# Nanobody design against a Pseudomonadota endonuclease

The target was an endonuclease from Pseudomonadota, or possibly one domain of it: MDGRDKPDHDDGALAGFSPQPHPAPMKQKGGWVYIMTNRSNGTLYIGVTSDLGRRVHEHREGLIAGFTRQYGLKRLVWYEWHDEIEAAIQRETSMKRWYRAYKTRTIMARNPDWNDLYEELA

Starting nanobody, numbered sequentially along the chain: QVQLVESGGGLVQAGGSLRLSCAASGSILSIIGMGWYRQAPGKQRELVAAITSFGFIKYADSVKGRFTISRDNAKNTVYLQMNSLKPGDTAVYYCNLKNPGGGRIDRYWGQGTQVTVSS

A model of the two together, with the target as the first chain:
């Protein structure tokens, strides 16, 4: 899987439709692009998910086999919401092609100290 | 935009109970988390309890075992059951909601509800 996430159980998921004569609110299924690392200016992993809190929790607990578990990438250092999951996937794909210097500059523009942003998710 | 409406505060004797409610409405896309914070006069606002979109719950040490957070997803409502209340729990309690917006997380706050615990 290219980092896309399917919620297996999500009590907070938007569950809705509205039979009504007015235009219903648009149901939107967005997504997050995010970056994990192991340390300041460390190894970078770029992913995409519909549920950032759950996905980052899984990375931190080592529940996802692959690159982030192998290299211990447990620190969330950057994220970006997109209203459409397809836009998040396109963004993630583009960012994976960036030179490292652009990735690190992008992180530092919002998070110059490379703080773990996980706590702000709860 | 998201609006939060708290209810359930009031005056209660030490050892008593209160149940706070916070109903969320508006442009709710993908709730990251909801929770309760409190602020006593002259003190910083502090986390009391939070619940994430996937059901993980976090409590301040000072309320563990006495307070319980829960959520009704159908109503976008979070509750705080407060038992064995102490005078030190006296504060304004604020509901908080974290929602995506503008490429980042937007934090929304209710107006607060006063909880006063008399000795």
């Amino acid at each position: 899987m290219d980092g896309r996430d399917k919620p297996d159980h999500d009590d907070g998921a938007l569950a809705g439709f509205s039979p009504q004569p007015h235009p219903a609110p648009m149901k939107q299924k967005g997504g997050w692009v995010y970056i994990m690392t192991n340390r300041s200016n460390g190894t970078l992993y770029i992913g995409v998910t519909s549920d950032l809190g759950r996905r980052v929790h899984e990375h931190r607990e080592g529940l996802i086999a692959g690159f982030t578990r192998q290299y211990g990438l447990k620190r969330l250092v950057w994220y970006e919401w997109h209203d459409e999951i397809e836009a998040a996937i396109q963004r993630e794909t583009s960012m994976k092609r960036w030179y490292r210097a652009y990735k690190t500059r992008t992180i530092m523009a919002r998070n110059p100290d490379w703080n773990d942003l996980y706590e702000e998710l709860a | 935009q998201v609006q939060l409406v708290e209810s359930g505060g009031g005056l209660v004797q030490a050892g008593g109970s209160l149940r706070l409610s916070c109903a969320a409405s508006g442009s709710i896309l993908s709730i990251i988390g909801m929770g309760w914070y409190r602020q006593a006069p002259g003190k910083q606002r502090e986390l009391v309890a939070a619940i994430t979109s996937f059901g993980f719950i976090k409590y301040a040490d000072s309320v563990k075992g006495r307070f319980t957070i829960s959520r009704d997803n159908a109503k976008n409502t979070v509750y705080l059951q407060m038992n064995s209340l102490k005078p030190g729990d006296t504060a304004v309690y604020y509901c908080n909601l974290k929602n995506p917006g503008g490429g980042r997380i937007d934090r929304y706050w209710g107006q607060g509800t006063q909880v006063t615990v008399s000795s």

Every structure and binding effect described here was a computational prediction rather than a measurement.

## 1. Position 53

With glutamate in place of the binder's Ser53, predicted affinity declined. This CDR2 serine had hydrogen-bonded to the target's Asp51, and the mutant could not be placed reliably. Trading a small hydrogen-bond donor for a long acid may have removed support that the starting interface needed.

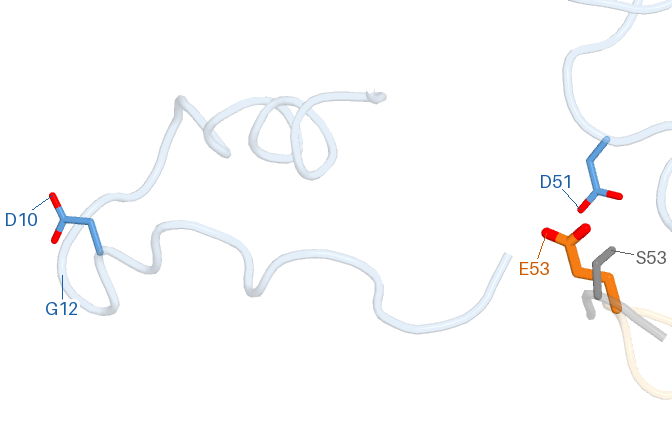
Glutamate in place of Ser53 near target Asp10, Gly12 and Asp51, with the old side chain gray, the new one orange and target residues blue. Only one of the repeated predictions is pictured each time, with dashes for its possible hydrogen bonds; only those that persist from model to model count as bonds in the text.

## 2. Position 53 again

The expected effect on affinity of proline in place of the binder's Ser53 was detrimental. The docking again became uncertain. Proline has no hydroxyl to offer the target's Asp51, and its ring may also have strained CDR2.

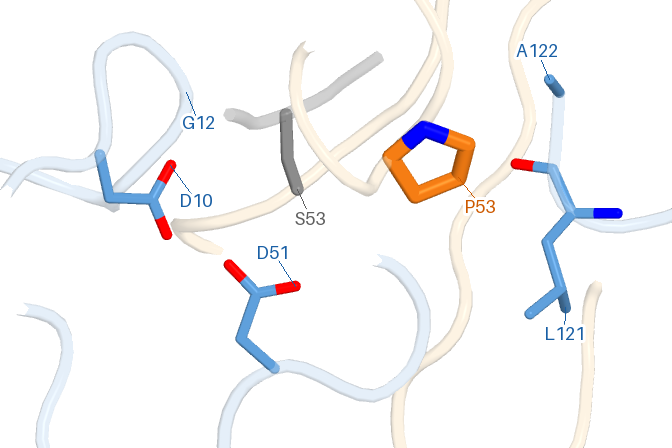
Proline in place of Ser53, overlaid on the earlier pose near target Asp51, Leu121 and Ala122.

## 3. Position 50

Per the model, valine in place of the binder's Ala50 probably lowered affinity. This CDR2 alanine had only grazed the target's last residue, Ala122, yet the mutant had no dependable pose. A branched side chain may have crowded that spot.

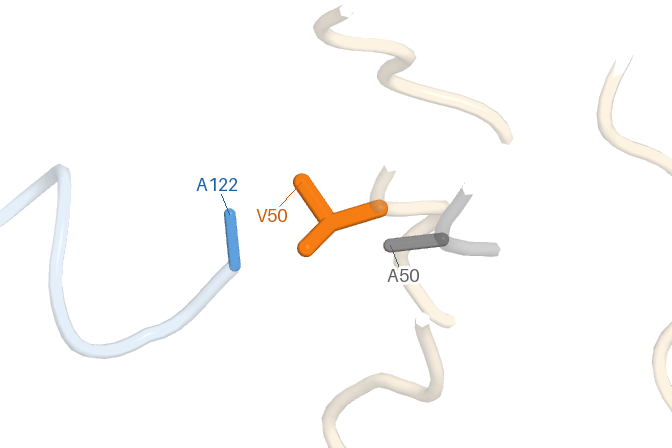
Valine in place of Ala50, with target Ala122.

## 4. Positions 29 and 103

With proline in place of Leu29 and glutamate in place of Gly103, the binder was predicted to bind about as strongly as before. In CDR1, position 29 lost its contact with the target's Gln28. In CDR3, Glu103 lay against the target's Arg110, whereas glycine had made a backbone-to-backbone hydrogen bond with the target's Trp81.

The pose shifted. The binder's Ile31 reached target Met26, and its Phe54 reached target Pro25 and Asp51, while contacts with target Gly53, Leu121 and Ala122 were lost. Gains and losses apparently balanced, and neither swap was kept.

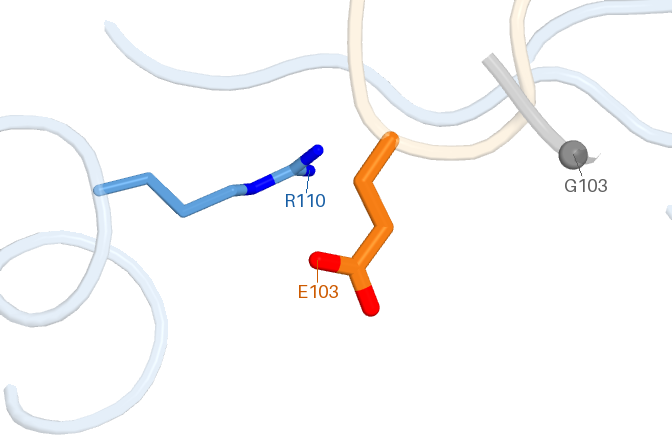
Glutamate in place of Gly103 beside target Arg110, with the old binder overlaid on the new pose.

## 5. Position 32

When it came to glutamate in place of the binder's Ile32, modelled binding suffered. This CDR1 isoleucine had nestled against the target's Trp32 and Leu121, and no reliable pose emerged without it. Burying a charge against those nonpolar side chains was probably costly.

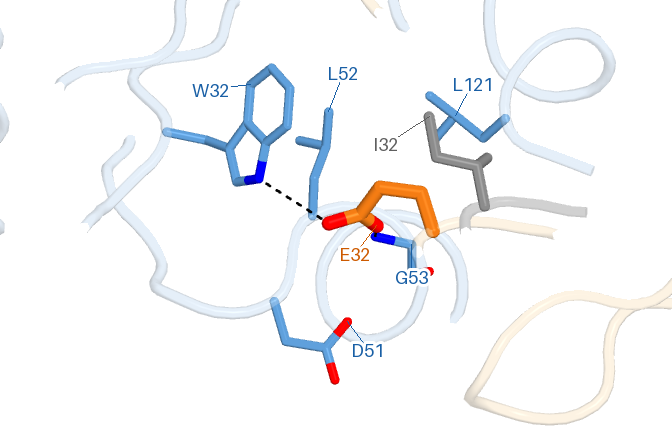
Glutamate in place of Ile32, with target Trp32, Asp51, Gly53 and Leu121.

## 6. Position 52

Taken on its own, phenylalanine in place of the binder's Thr52 appeared to favor predicted binding greatly. The CDR2 threonine had reached only the target's Ala122, while the ring also covered Gly53, Tyr118 and Leu121, plausibly filling a hydrophobic hollow.

Nearby, the binder's Tyr37 gained a hydrogen bond to the backbone of target Ala122, its Ala50 settled against that residue, and its Lys98 met target Leu121. This mutant became the best design so far.

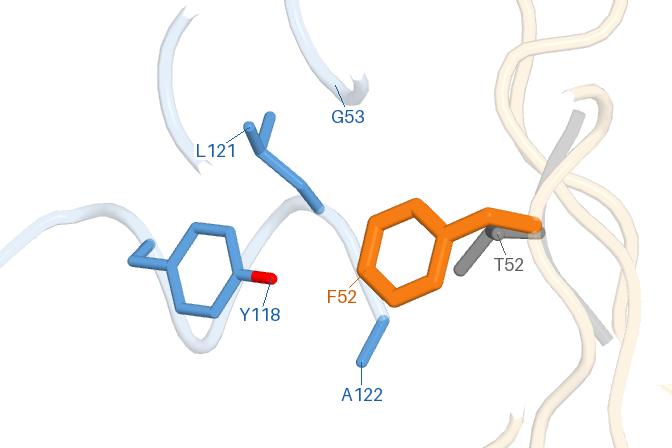
Phenylalanine in place of Thr52, with target Gly53, Tyr118, Leu121 and Ala122.

## 7. Position 100

For the mutant with glycine in place of the binder's Pro100, computed affinity fell sharply. The proline had rested on the target's Trp32 and Trp81, and the mutant's placement was uncertain. Glycine likely both removed that packing and loosened CDR3.

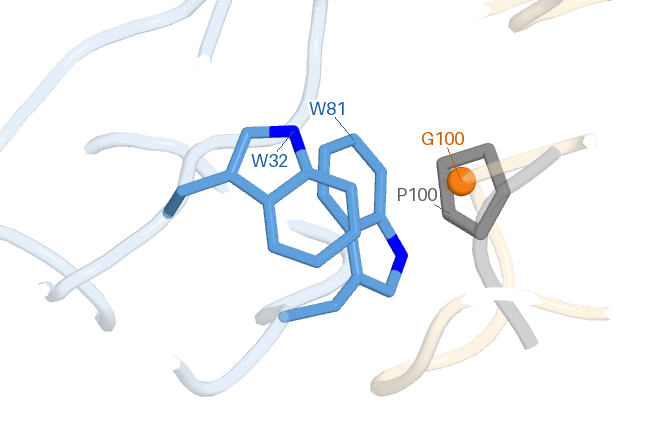
Glycine in place of Pro100, overlaid on the earlier pose with target Trp32 and Trp81.

## 8. Positions 54 and 103

The expected effect of histidine in place of the binder's Phe54, with phenylalanine in place of its Gly103, was severely detrimental. Phe54 in CDR2 had lain along the target's helix at Gly53, Arg54 and His57, and Gly103 had paired with the backbone of target Trp81. No trustworthy pose remained. A more polar ring at 54 or added bulk at 103 could have been responsible, but the two were not separated.

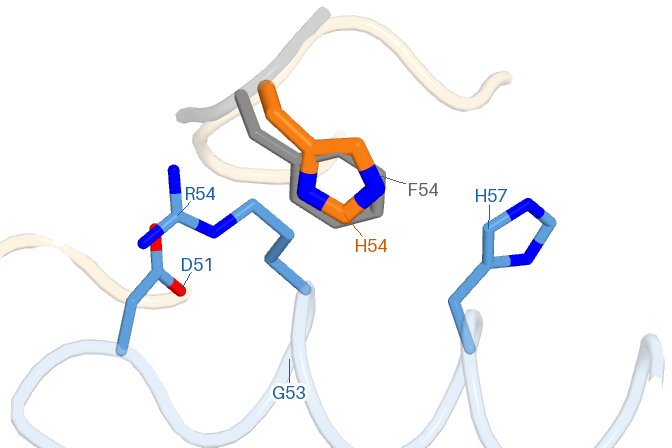
Histidine in place of Phe54, with target Asp51, Gly53, Arg54 and His57.

## 9. Positions 58 and 104

Per the model, arginine in place of the binder's Lys58, with glycine in place of its Arg104, probably boosted affinity. Arg58 in CDR2 preserved the salt bridge to the target's Glu119. Arg104 in CDR3 had pressed against the target's Arg110, another positive charge, whereas glycine only brushed target Trp32, Tyr79 and Trp81.

Relief of that repulsion was a plausible explanation, although neither swap was tested alone. Both joined Phe52 in the best design so far.

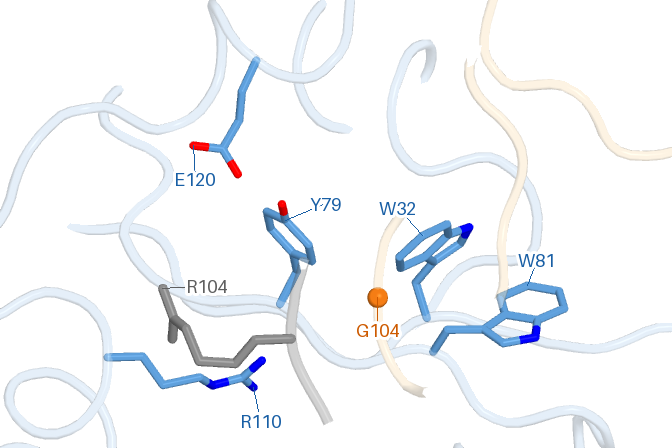
Glycine in place of Arg104, with target Trp32, Tyr79, Trp81, Arg110 and Glu120.

## 10. Position 101

With tryptophan in place of Gly101, the binder was predicted to bind far more weakly. The large ring only skimmed the target's Trp81, as glycine had. The pose shifted, and the binder's Ile105 lost contact with target Leu121. These small contact changes did not explain so large a drop, though CDR3 may have needed glycine's backbone freedom.

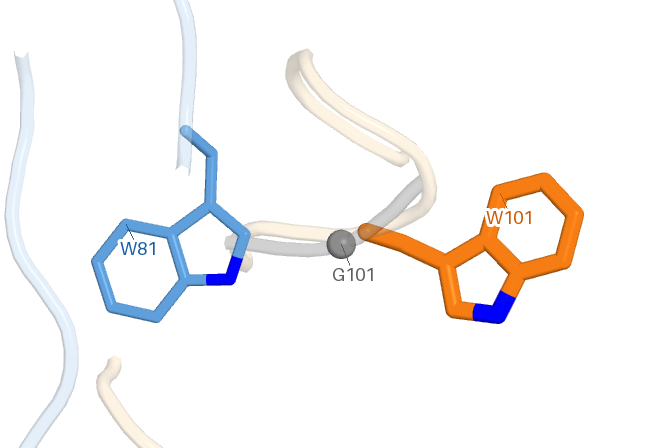
Tryptophan in place of Gly101, with target Trp81.

## 11. Positions 56 and 98

As for tryptophan in place of the binder's Phe56 and leucine in place of its Lys98, modelled binding suffered badly. Phe56 in CDR2 had leaned on the target's His57. Lys98 in CDR3 had run along target Glu120, Leu121 and Ala122, hydrogen-bonding to the backbone of Ala122. The mutant could not be docked with confidence. Leucine's side chain cannot make that bond, but the larger ring at 56 may also have contributed.

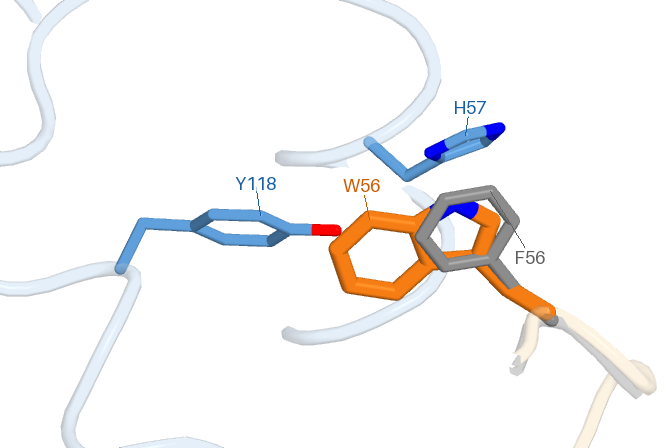
Tryptophan in place of Phe56, overlaid on the earlier pose with target His57 and Tyr118.

## 12. Position 33

By itself, alanine in place of the binder's Gly33 appeared to favor predicted binding. The CDR1 glycine had made no consistent contact, while the new methyl group met the target's Ala122, probably closing a small gap. The swap was carried into the best design so far.

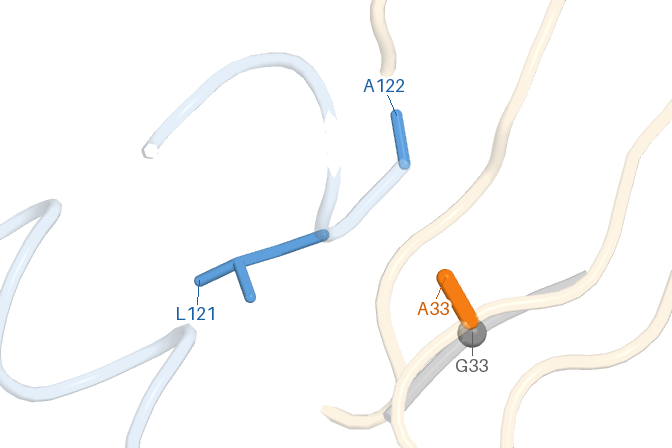
Alanine in place of Gly33, with target Leu121 and Ala122.

## 13. Position 53 revisited

For the mutant with aspartate in place of the binder's Ser53, computed affinity held about steady. By this stage serine only grazed the target's Asp51, and aspartate put a like charge nearby at no evident cost. Charge alone was therefore an unlikely explanation for the earlier glutamate result. The shorter side chain, or support from the swaps kept since, may have made the difference. Serine stayed.

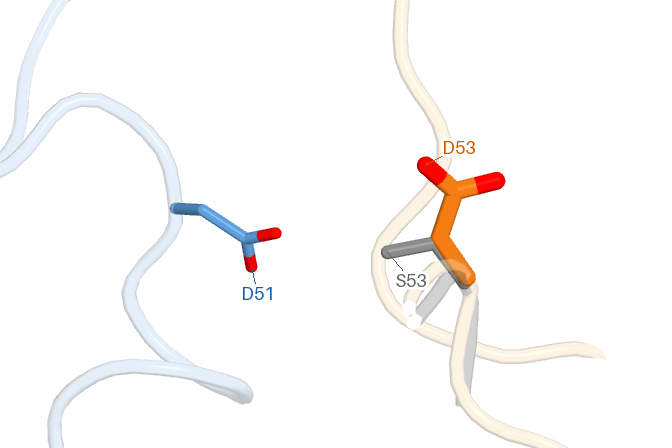
Aspartate in place of Ser53, with target Asp51.

## 14. Positions 104 and 105

The expected effect of valine in place of the binder's Gly104, with arginine in place of its Ile105, was strongly detrimental. Gly104 had lightly touched the target's aromatic residues and Ile105 had rested on target Tyr79, but neither replacement held a stable contact.

The pose moved. The binder's Arg107 gained hydrogen bonds to the backbone of target Glu120 and Ala122, while its Lys98 lost hold of both residues. Branching at 104, charge at 105, or both may have dislodged CDR3.

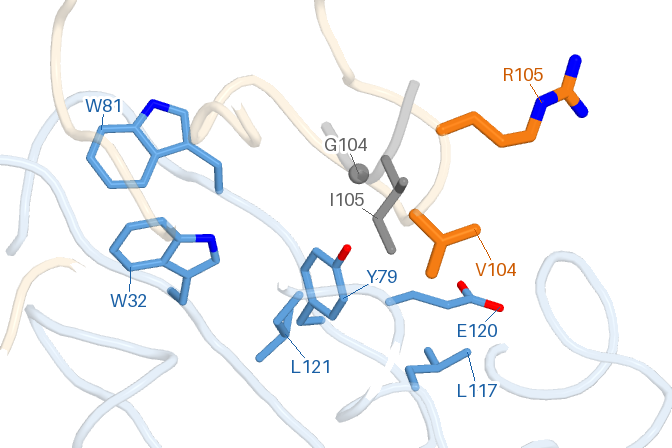
Arginine in place of Ile105 and valine in place of Gly104, with target Trp32, Tyr79, Trp81, Glu120 and Leu121.

## 15. Positions 32 and 52

Per the model, leucine in place of the binder's Ile32, with threonine in place of its Phe52, probably lowered affinity. Leu32 kept the target's Trp32 but missed Leu121, and Thr52 reached only target Ala122. The binder's Ala50 also let go of target Ala122, and its Lys98 of target Leu121. This fit the earlier gain from Phe52, though leucine's share of the loss was unknown.

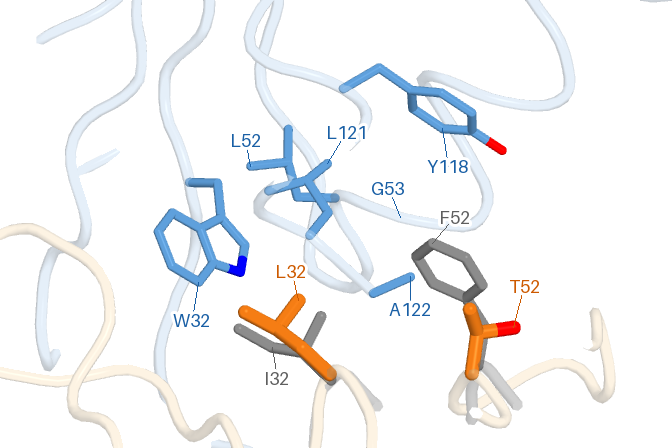
Threonine in place of Phe52 and leucine in place of Ile32, with target Trp32, Gly53, Tyr118, Leu121 and Ala122.

## What the predictions favored

The best design overall was mutant 12, carrying Ala33, Phe52, Arg58 and Gly104. Its interface was confidently modelled, and it was predicted to bind far better than the start.

Final sequence: QVQLVESGGGLVQAGGSLRLSCAASGSILSIIAMGWYRQAPGKQRELVAAIFSFGFIRYADSVKGRFTISRDNAKNTVYLQMNSLKPGDTAVYYCNLKNPGGGGIDRYWGQGTQVTVSS

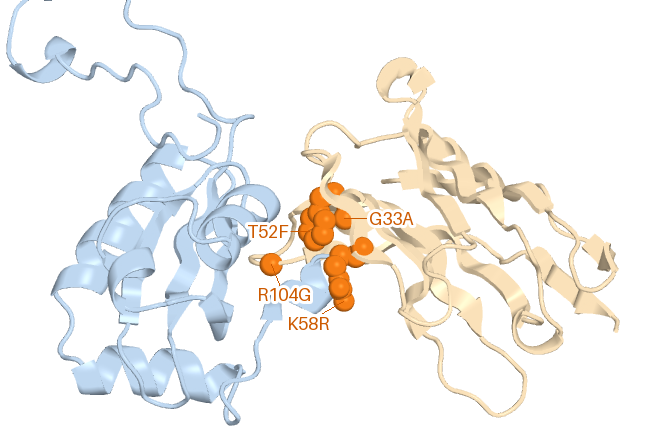
The final complex, with the target pale blue, the binder pale orange and side chains that differ from the start as orange spheres.

The predictions favored a close fit around the target's C-terminal Tyr118 to Ala122. On the binder, that meant an aromatic ring at 52, nonpolar isoleucine at 32, small alanines at 33 and 50, a positive charge at 58 for target Glu119, and Lys98 bonding to the backbone of target Ala122.

The binder's Phe54 and Phe56 covered the target helix from Gly53 to His57. Against target Trp32, Tyr79 and Trp81, the favored CDR3 packed Pro100 and Ile105, kept glycines at 101, 103 and 104, and hydrogen-bonded through the backbone of 103.

The predictions argued against charge at binder position 32, valine at 50, glycine at 100, tryptophan at 101 and, in the starting design, glutamate or proline at 53. Less certainly, since these were tested only in paired swaps, they discouraged bulky replacements at 103 and 104, a positive charge facing target Arg110, and giving up the binder's Phe54, Phe56, Lys98 or Ile105.